# Tuning an antibody Fv against a Flavobacteriaceae acid protease

The target, an acid protease from Flavobacteriaceae: MSSLRSLLEDADFTRLSLKKTLTLHYKVLAKINGCTCWLIVDTGASTSCINLDEAENLKMQFSESEIKATGAGASDLQTQISEGNALKLGAWKRTNMSFIVMDLSHVNAGLAQAGEDPIIGILGADVLKQARAVIDYGRNCMYFKM

The starting antibody Fv: VH: QVQLQESGPGLVKPSETLSLTCTVSGFSDTNIPIHWVRQAPGKGLEWLGVIYYDGDSRYNTPFTSRLTISVDTSKNQFSLKLSSVTAADTAVYYCARSVNYALLHWGQGTLVTVSS VL: EIVLTQSPDFQSVTPKEKVTITCRASQSVRFLLHWYQQKPDQSPKLLIKHASKLVSGIPSRFSGSGSGTDFTLTINSLEAEDAATYYCQQSNSTPWTFGQGTKLEIK

The predicted pose of the binder on its target:
């Protein structure tokens, strides 16, 4: 009887471990531009994003394009697009990835008052769809199509 | 408390290589962007380049053929080498650490004079 | 390369007056524009980051405004210790660049 893991790995998916946060979110270990970071996996986020406070340490540069982010307090959000990034999760890697970079200092101040870690980055539906992600909550892992 | 200190010879002969070291203390962050900035006497500030703790670097365009910025992670030391110097390279050289895209921490600077 | 042009190059001012220094970028730097103060024989000191955010420990008489290509540093009641050269600097794209500087003197 084939396990889910063996079936997906035979179909050229690679397995990625997930870690559960105190807020009951899941995070995955990634490298952006060669820099190790943890990204929160959020199927409800349409685009992947990076907190502005973390973007420099991830060697991000901004493109000429500008997209206005929508969300809580849109007039309070400053957004930029970083293009041309390398993204690696385990054996899965891609180049020319785009991230929305936002100043989330007010959000992180609120999270800190609740005892939570600040938001570092979000792996959203854009990447999850590209990778044909399969999330196995019961095994604390997900699979990306190579 | 983050501290940066530049060191190196204050006098370099024309056509030789200028070599400086920046020693960083008071912080253990593994992705510390360190910049080199110089200022010729009586002139403005000129950005030379940046290096990350993993050795990845970017240089200002006029310097790409002469400038090498490197890091020794075992000593938390960042090095600058500028080859084929002329009198135009006489300046105070600063190392600086950026935080969130702004140059927050600066060394005291070291004057390097290029003279025969 | 993004050129930053400051105005004025030099200004002699009376204590307690309001001082305005401008910085114009040759193309948008969004909010990634920073202001530094440099006194003679000293390192630059960051005053304002991200166009308008006052750095911890900097007096509240300093403020910054603007976005995109046009930025302003304001000193709302000049003190004698504010005599210095002021630089704007962008970090929107490499190479990072500085304005040519604005020297303030006290009358």
């Amino acid at each position: 009887m084939s396990s889910l893991r063996s079936l997906l790995e035979d179909a050229d998916f690679t397995r990625l471990s997930l870690k559960k946060t105190l807020t009951l979110h899941y995070k995955v270990l990634a490298k952006i531009n060669g820099c190790t970071c943890w990204l929160i996996v959020d199927t409800g986020a349409s685009t992947s994003c990076i907190n502005l406070d973390e973007a420099e340490n991830l060697k991000m540069q901004f493109s000429e394009s500008e997209i206005k982010a929508t969300g809580a307090g849109a007039s309070d959000l400053q957004t930029q697009i970083s293009e041309g990034n390398a993204l690696k999760l385990g054996a899965w890697k891609r180049t020319n990835m785009s991230f929305i970079v936002m100043d989330l200092s007010h959000v992180n101040a609120g999270l800190a008052q609740a005892g939570e870690d600040p938001i570092i980055g979000i792996l959203g539906a854009d990447v999850l769809k590209q990778a044909r992600a399969v999330i196995d909550y019961g095994r604390n892992c997900m699979y990306f199509k190579m | 408390q983050v501290q940066l200190q530049e060191s190196g010879p204050g006098l370099v002969k024309p056509s030789e290589t200028l070599s400086l070291t920046c020693t960083v203390s008071g912080f253990s962050d593994t992705n510390i962007p360190i910049h080199w900035v110089r200022q010729a006497p009586g002139k403005g500030l000129e950005w030379l380049g940046v290096i990350y703790y993993d050795g990845d670097s970017r240089y200002n365009t006029p310097f790409t053929s002469r400038l090498t910025i490197s890091v020794d992670t075992s000593k938390n030391q960042f090095s600058l080498k500028l080859s084929s110097v002329t009198a135009a390279d006489t300046a105070v050289y600063y190392c600086a650490r950026s935080v969130n895209y702004a140059l927050l921490h600066w060394g005291q600077g070291t004057l390097v004079t290029v003279s025969s | 390369e993004i050129v930053l042009t400051q105005s004025p190059d030099f200004q002699s001012v009376t204590p307690k007056e309001k001082v305005t220094i401008t910085c114009r970028a040759s193309q948008s730097v969004r909010f990634l524009l920073h202001w530094y103060q440099q006194k003679p024989d000293q390192s630059p000191k960051l005053l304002i980051k991200h166009a308008s955010k006052l750095v911890s420990g900097i007096p509240s008489r300093f403020s910054g405004s603007g976005s995109g290509t046009d930025f302003t540093l304001t000193i709302n009641s000049l003190e004698a210790e504010d005599a210095a050269t002021y630089y704007c600097q962008q970090s929107n794209s490499t190479p990072w660049t500085f304005g040519q500087g604005t020297k303030l003197e006290i009358k």

The site centered on a short target helix carrying D53, A55 and E56, followed by a loop running through K59, F62 and E64, with Q80 on a nearby strand. The heavy chain covered the helix and target K59, while the light chain reached target F62, E64 and Q80.

Residues are numbered sequentially along each chain, without an antibody numbering scheme. All structures here were computed, so read every effect on binding as a prediction rather than a measurement.

## 1. Heavy-chain Y101→F/L104→Q

In CDR-H3, Y101 lay against target A55, E56 and F62 and hydrogen-bonded to the backbone of A55, E56 and M60. Heavy-chain L104 had no consistent target contact.

Computed binding stayed about level, and the working design was unchanged. F101 lost the bonds to the target backbone, but kept the packing and its own backbone bond to target E56, and added target L52. Q104 remained uninvolved, and light-chain F31 picked up target L77. The ring seemed to matter more than its hydroxyl.

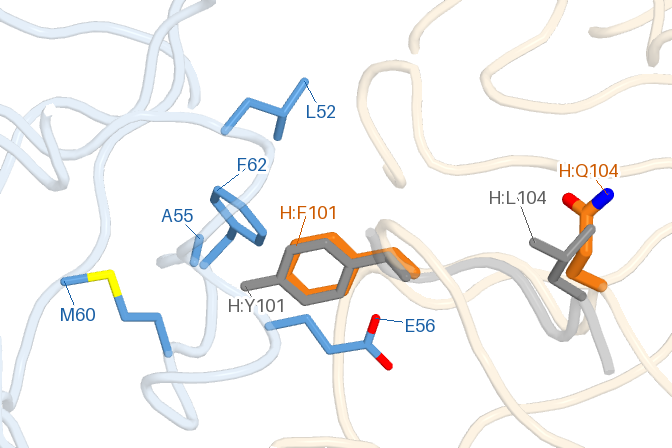
Heavy-chain Y101→F/L104→Q, with old side chains in gray, new ones in orange, and target L52, A55, E56, M60 and F62 in blue. These views use one predicted model apiece and draw its polar contacts as dashes; the text follows the consensus of the predictions, so the two can differ.

## 2. Heavy-chain Y101→M

Flexible methionine replaced the ring resting on target A55, E56 and F62. The result was a large predicted loss, with no reliable placement of the Fv. Hydrophobicity alone was probably no substitute for a flat, rigid ring.

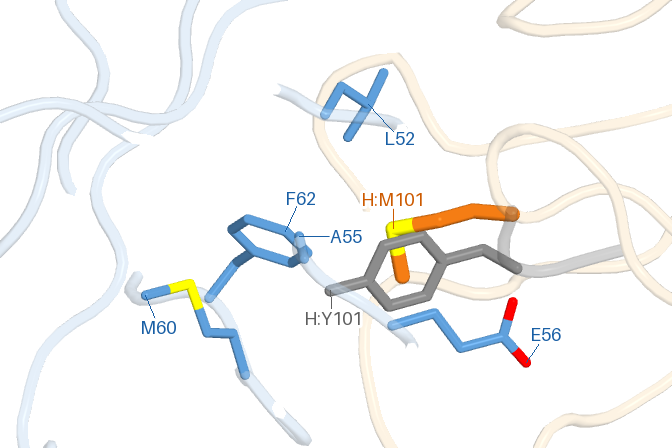
Heavy-chain Y101→M beside target L52, A55, E56, M60 and F62.

## 3. Heavy-chain D54→Y

D54, in CDR-H2, formed a salt bridge with target K59. With tyrosine there, computed binding went down sharply, and the complex was too uncertain to read contacts from. Losing the charge beside the lysine was a plausible cause, as was the added bulk.

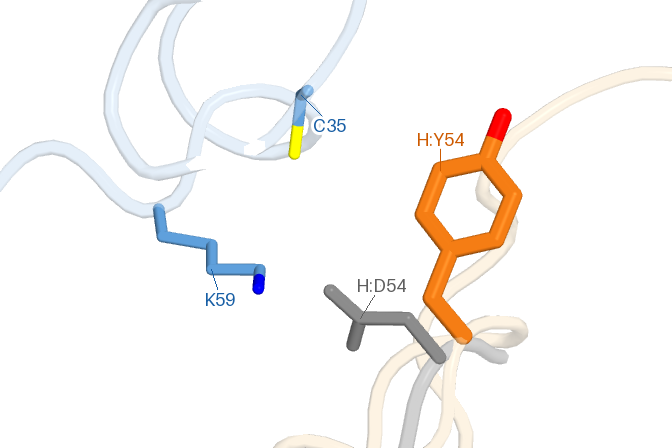
Heavy-chain D54→Y with target C35 and K59.

## 4. Heavy-chain Y101→F

This mutation, now on its own, removed the hydroxyl that reached the target backbone around A55, E56 and M60. The modelled interface held steady, and the working design kept tyrosine. Phenylalanine again nestled against target L52, A55, E56 and F62, suggesting that the hydroxyl's bonds brought little net benefit.

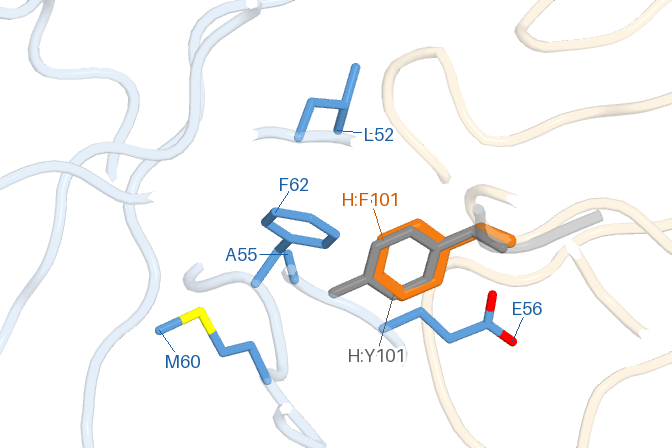
Heavy-chain Y101→F among target L52, A55, E56, M60 and F62.

## 5. Heavy-chain Y101→H

Histidine took tyrosine's place against target A55, E56 and F62. The modelled interface deteriorated badly, leaving no trustworthy binding geometry. A smaller, more polar ring apparently could not do the job of tyrosine or phenylalanine.

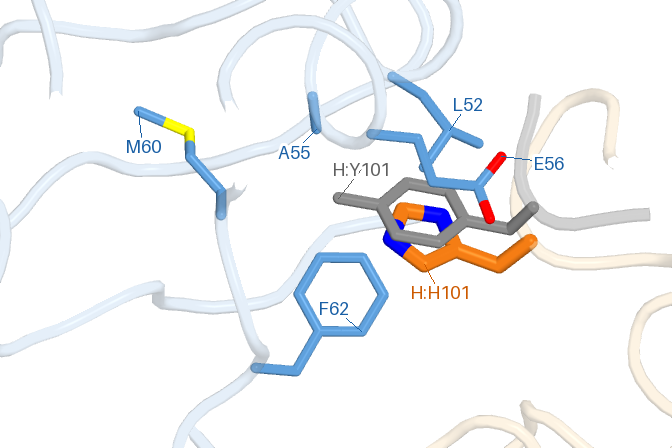
Heavy-chain Y101→H with target L52, A55, E56, M60 and F62.

## 6. Heavy-chain S98→K

S98, in CDR-H3, hydrogen-bonded to target E56. Lysine brought a large predicted loss despite its complementary charge. No dependable structure emerged, but there may have been too little room for a long side chain.

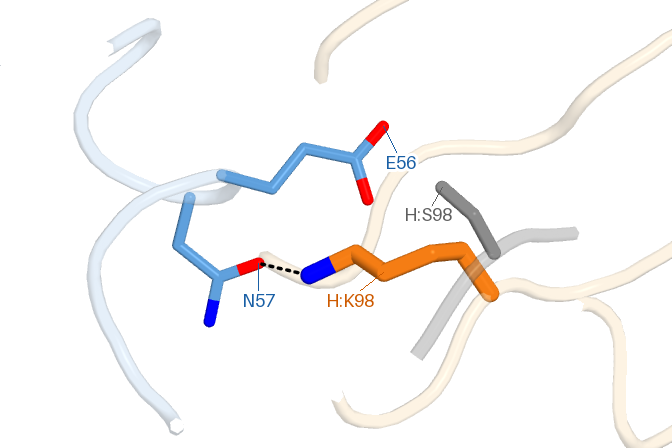
Heavy-chain S98→K near target E56 and N57.

## 7. Heavy-chain Y52→P/light-chain K53→R

Heavy-chain Y52, in CDR-H2, leaned on target K59, while light-chain K53, in CDR-L2, had no regular partner. Computed binding fell steeply, and the Fv's position became uncertain. Proline may have removed packing and distorted the loop, though neither mutation was tested alone.

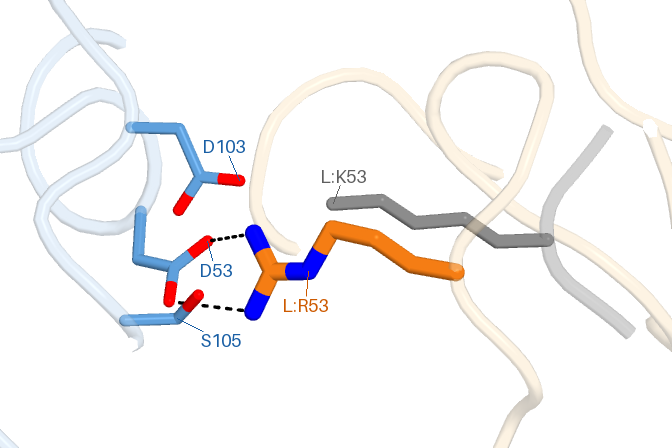
Light-chain K53→R with target D53, D103 and S105.

## 8. Heavy-chain N100→Y/Y101→G

N100 hydrogen-bonded to target D53 and, through its backbone, to target E56. Its neighbor Y101 supplied the ring against the helix.

This mutant suffered a large predicted loss and yielded no convincing complex. Removing the ring at 101 could have been enough, judging by the other substitutions there, so the effect of Y100 remained unknown.

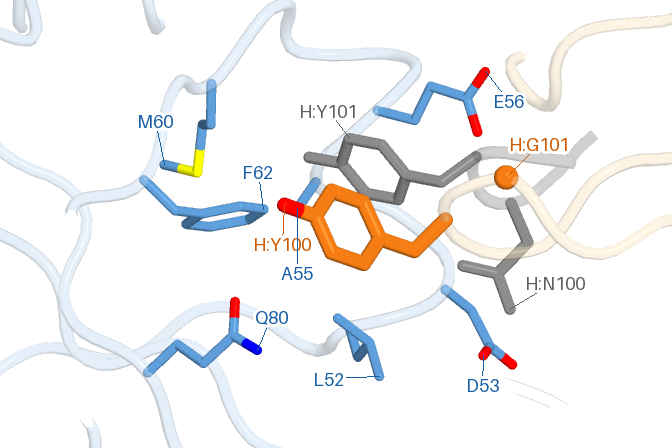
Heavy-chain N100→Y/Y101→G with target residues including D53, A55, E56 and F62.

## 9. Heavy-chain V99→T

V99, in CDR-H3, only grazed target E56. Predicted binding was essentially unchanged, so the starting Fv remained the working design. The similarly sized threonine was just as peripheral, which probably explained the tolerance. Light-chain F31 gained contact with target L77, to no evident benefit.

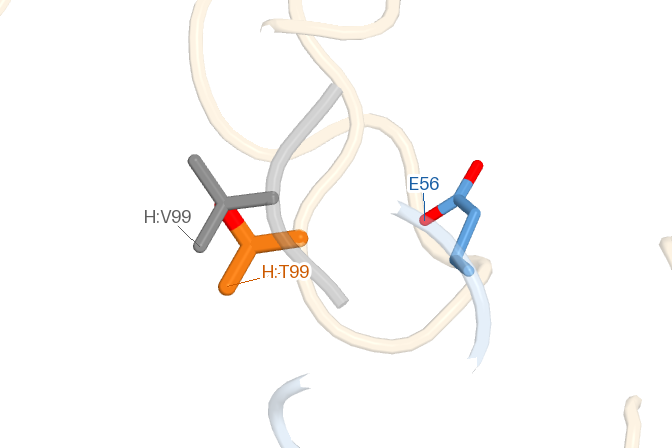
Heavy-chain V99→T next to target E56.

## 10. Light-chain R30→S

R30, in CDR-L1, lay along target E64 and Q80, hydrogen-bonding to Q80 and to the backbone of S63 and E64. With serine, the modelled interface improved, and this mutant became the working design.

S30 merely brushed target T79 and Q80. Light-chain F31 shifted its packing from target Q80 to T79, and light-chain H50 gained a backbone hydrogen bond with target Q78. Removing the long arginine may have let these neighbors settle more favorably.

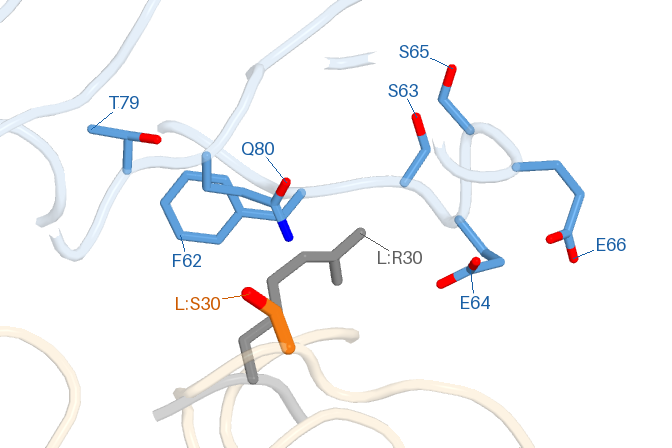
Light-chain R30→S with target residues including S63, E64, T79 and Q80.

## 11. Heavy-chain S98→G

Glycine removed the serine side chain that bonded to target E56. Computed binding went up, and the mutation joined light-chain R30→S in the working design.

G98 made little contact itself, but heavy-chain H35 now hydrogen-bonded to target E56. Heavy-chain R58 also reached the backbone of target K59 and rested against Q61. Together with the lysine result, this suggested that space at 98 was worth more than a direct bond.

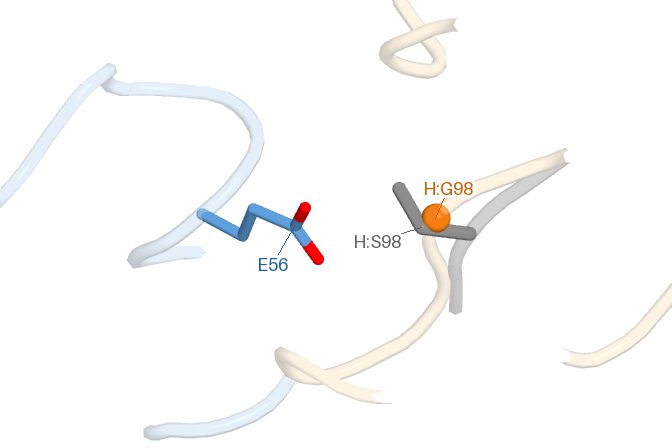
Heavy-chain S98→G beside target E56.

## 12. Light-chain F31→V

In the working design, this CDR-L1 phenylalanine spanned target L52, Q78, T79 and Q80. Valine caused a large predicted loss and was not kept.

V31 had no lasting target contact, and light-chain H50 lost its bond to target Q78. New packing between light-chain W96 and target E56 did not compensate. Valine was probably too short to reach the patch.

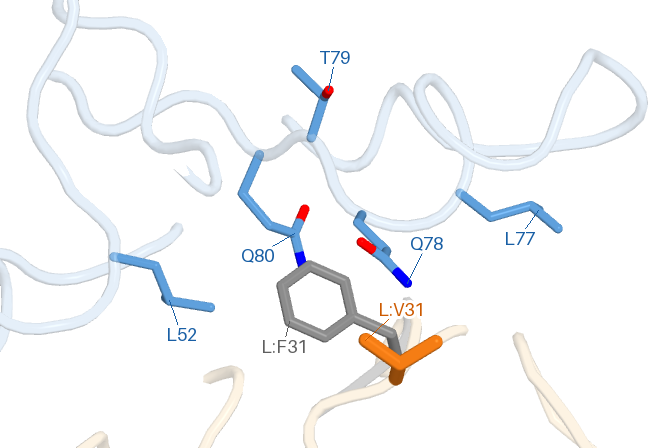
Light-chain F31→V with target L52, L77, Q78, T79 and Q80.

## 13. Heavy-chain R58→D

R58, in CDR-H2, hydrogen-bonded to the backbone of target K59 and both bonded to and lay against Q61. The modelled interface deteriorated severely with aspartate, so arginine stayed.

D58 scarcely reached target Q61. Light-chain T94 also lost its bond to that residue, and light-chain S30 its packing against target Q80. A short carboxylate likely lacked both the reach and the hydrogen-bond donors needed here.

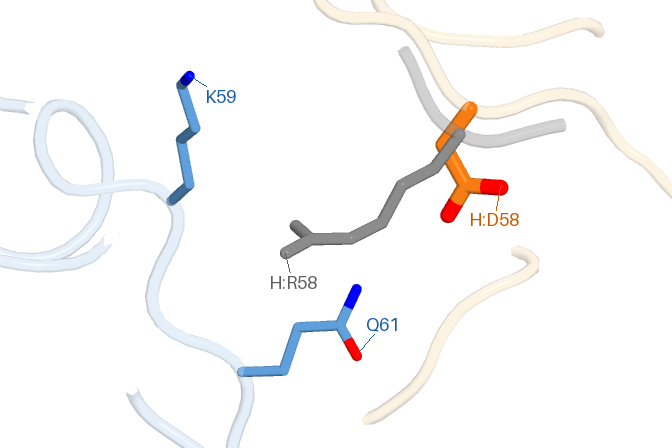
Heavy-chain R58→D near target K59 and Q61.

## 14. Heavy-chain P33→I/N100→S

P33, in CDR-H1, touched target E56. N100 sat against target D53 and hydrogen-bonded to both D53 and E56. The pair of mutations gave a predicted gain and was carried forward.

I33 contacted target E56 and N57, and heavy-chain N31 also met N57. S100 kept both hydrogen bonds but gave up the packing. Broader coverage of the helix may have helped, although the credit could not be assigned to either mutation.

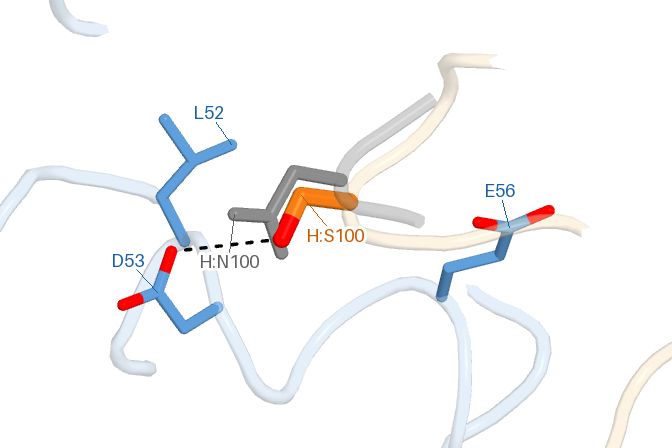
Heavy-chain N100→S with target L52, D53 and E56.

## The resulting design

The best design combined heavy-chain P33→I/S98→G/N100→S with light-chain R30→S. It showed a large predicted gain over the start, and its interface was modelled with confidence.

Its sequences: VH: QVQLQESGPGLVKPSETLSLTCTVSGFSDTNIIIHWVRQAPGKGLEWLGVIYYDGDSRYNTPFTSRLTISVDTSKNQFSLKLSSVTAADTAVYYCARGVSYALLHWGQGTLVTVSS VL: EIVLTQSPDFQSVTPKEKVTITCRASQSVSFLLHWYQQKPDQSPKLLIKHASKLVSGIPSRFSGSGSGTDFTLTINSLEAEDAATYYCQQSNSTPWTFGQGTKLEIK

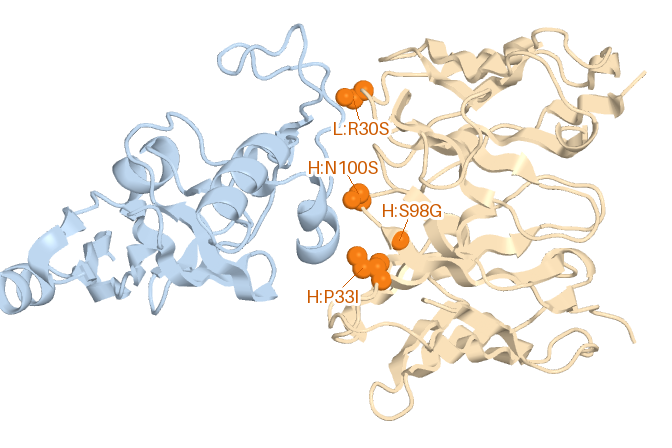
The whole final complex, with the target in pale blue, the binder in pale orange and side chains that differ from the start as orange spheres.

## What this target wants from a binder

The predictions favored two aromatic anchors: tyrosine or phenylalanine at heavy-chain 101, against the target helix and F62, and phenylalanine at light-chain 31, over target L52 and Q78 to Q80. Around target K59 and Q61, they favored keeping heavy-chain Y52 for packing, D54 and D56 for salt bridges, and R58 as a long hydrogen-bond donor.

Small residues did best at light-chain 30 (serine) and heavy-chain 98 (glycine), even at the cost of direct hydrogen bonds. Along the helix, the models preferred heavy-chain I33 and S100 as a pair, with heavy-chain H35 bonding to target E56.

They argued against methionine or histidine at heavy-chain 101, lysine at 98, tyrosine at 54 and aspartate at 58, and against valine at light-chain 31. Proline at heavy-chain 52 and glycine at 101 also looked risky, though each was tried only alongside another mutation.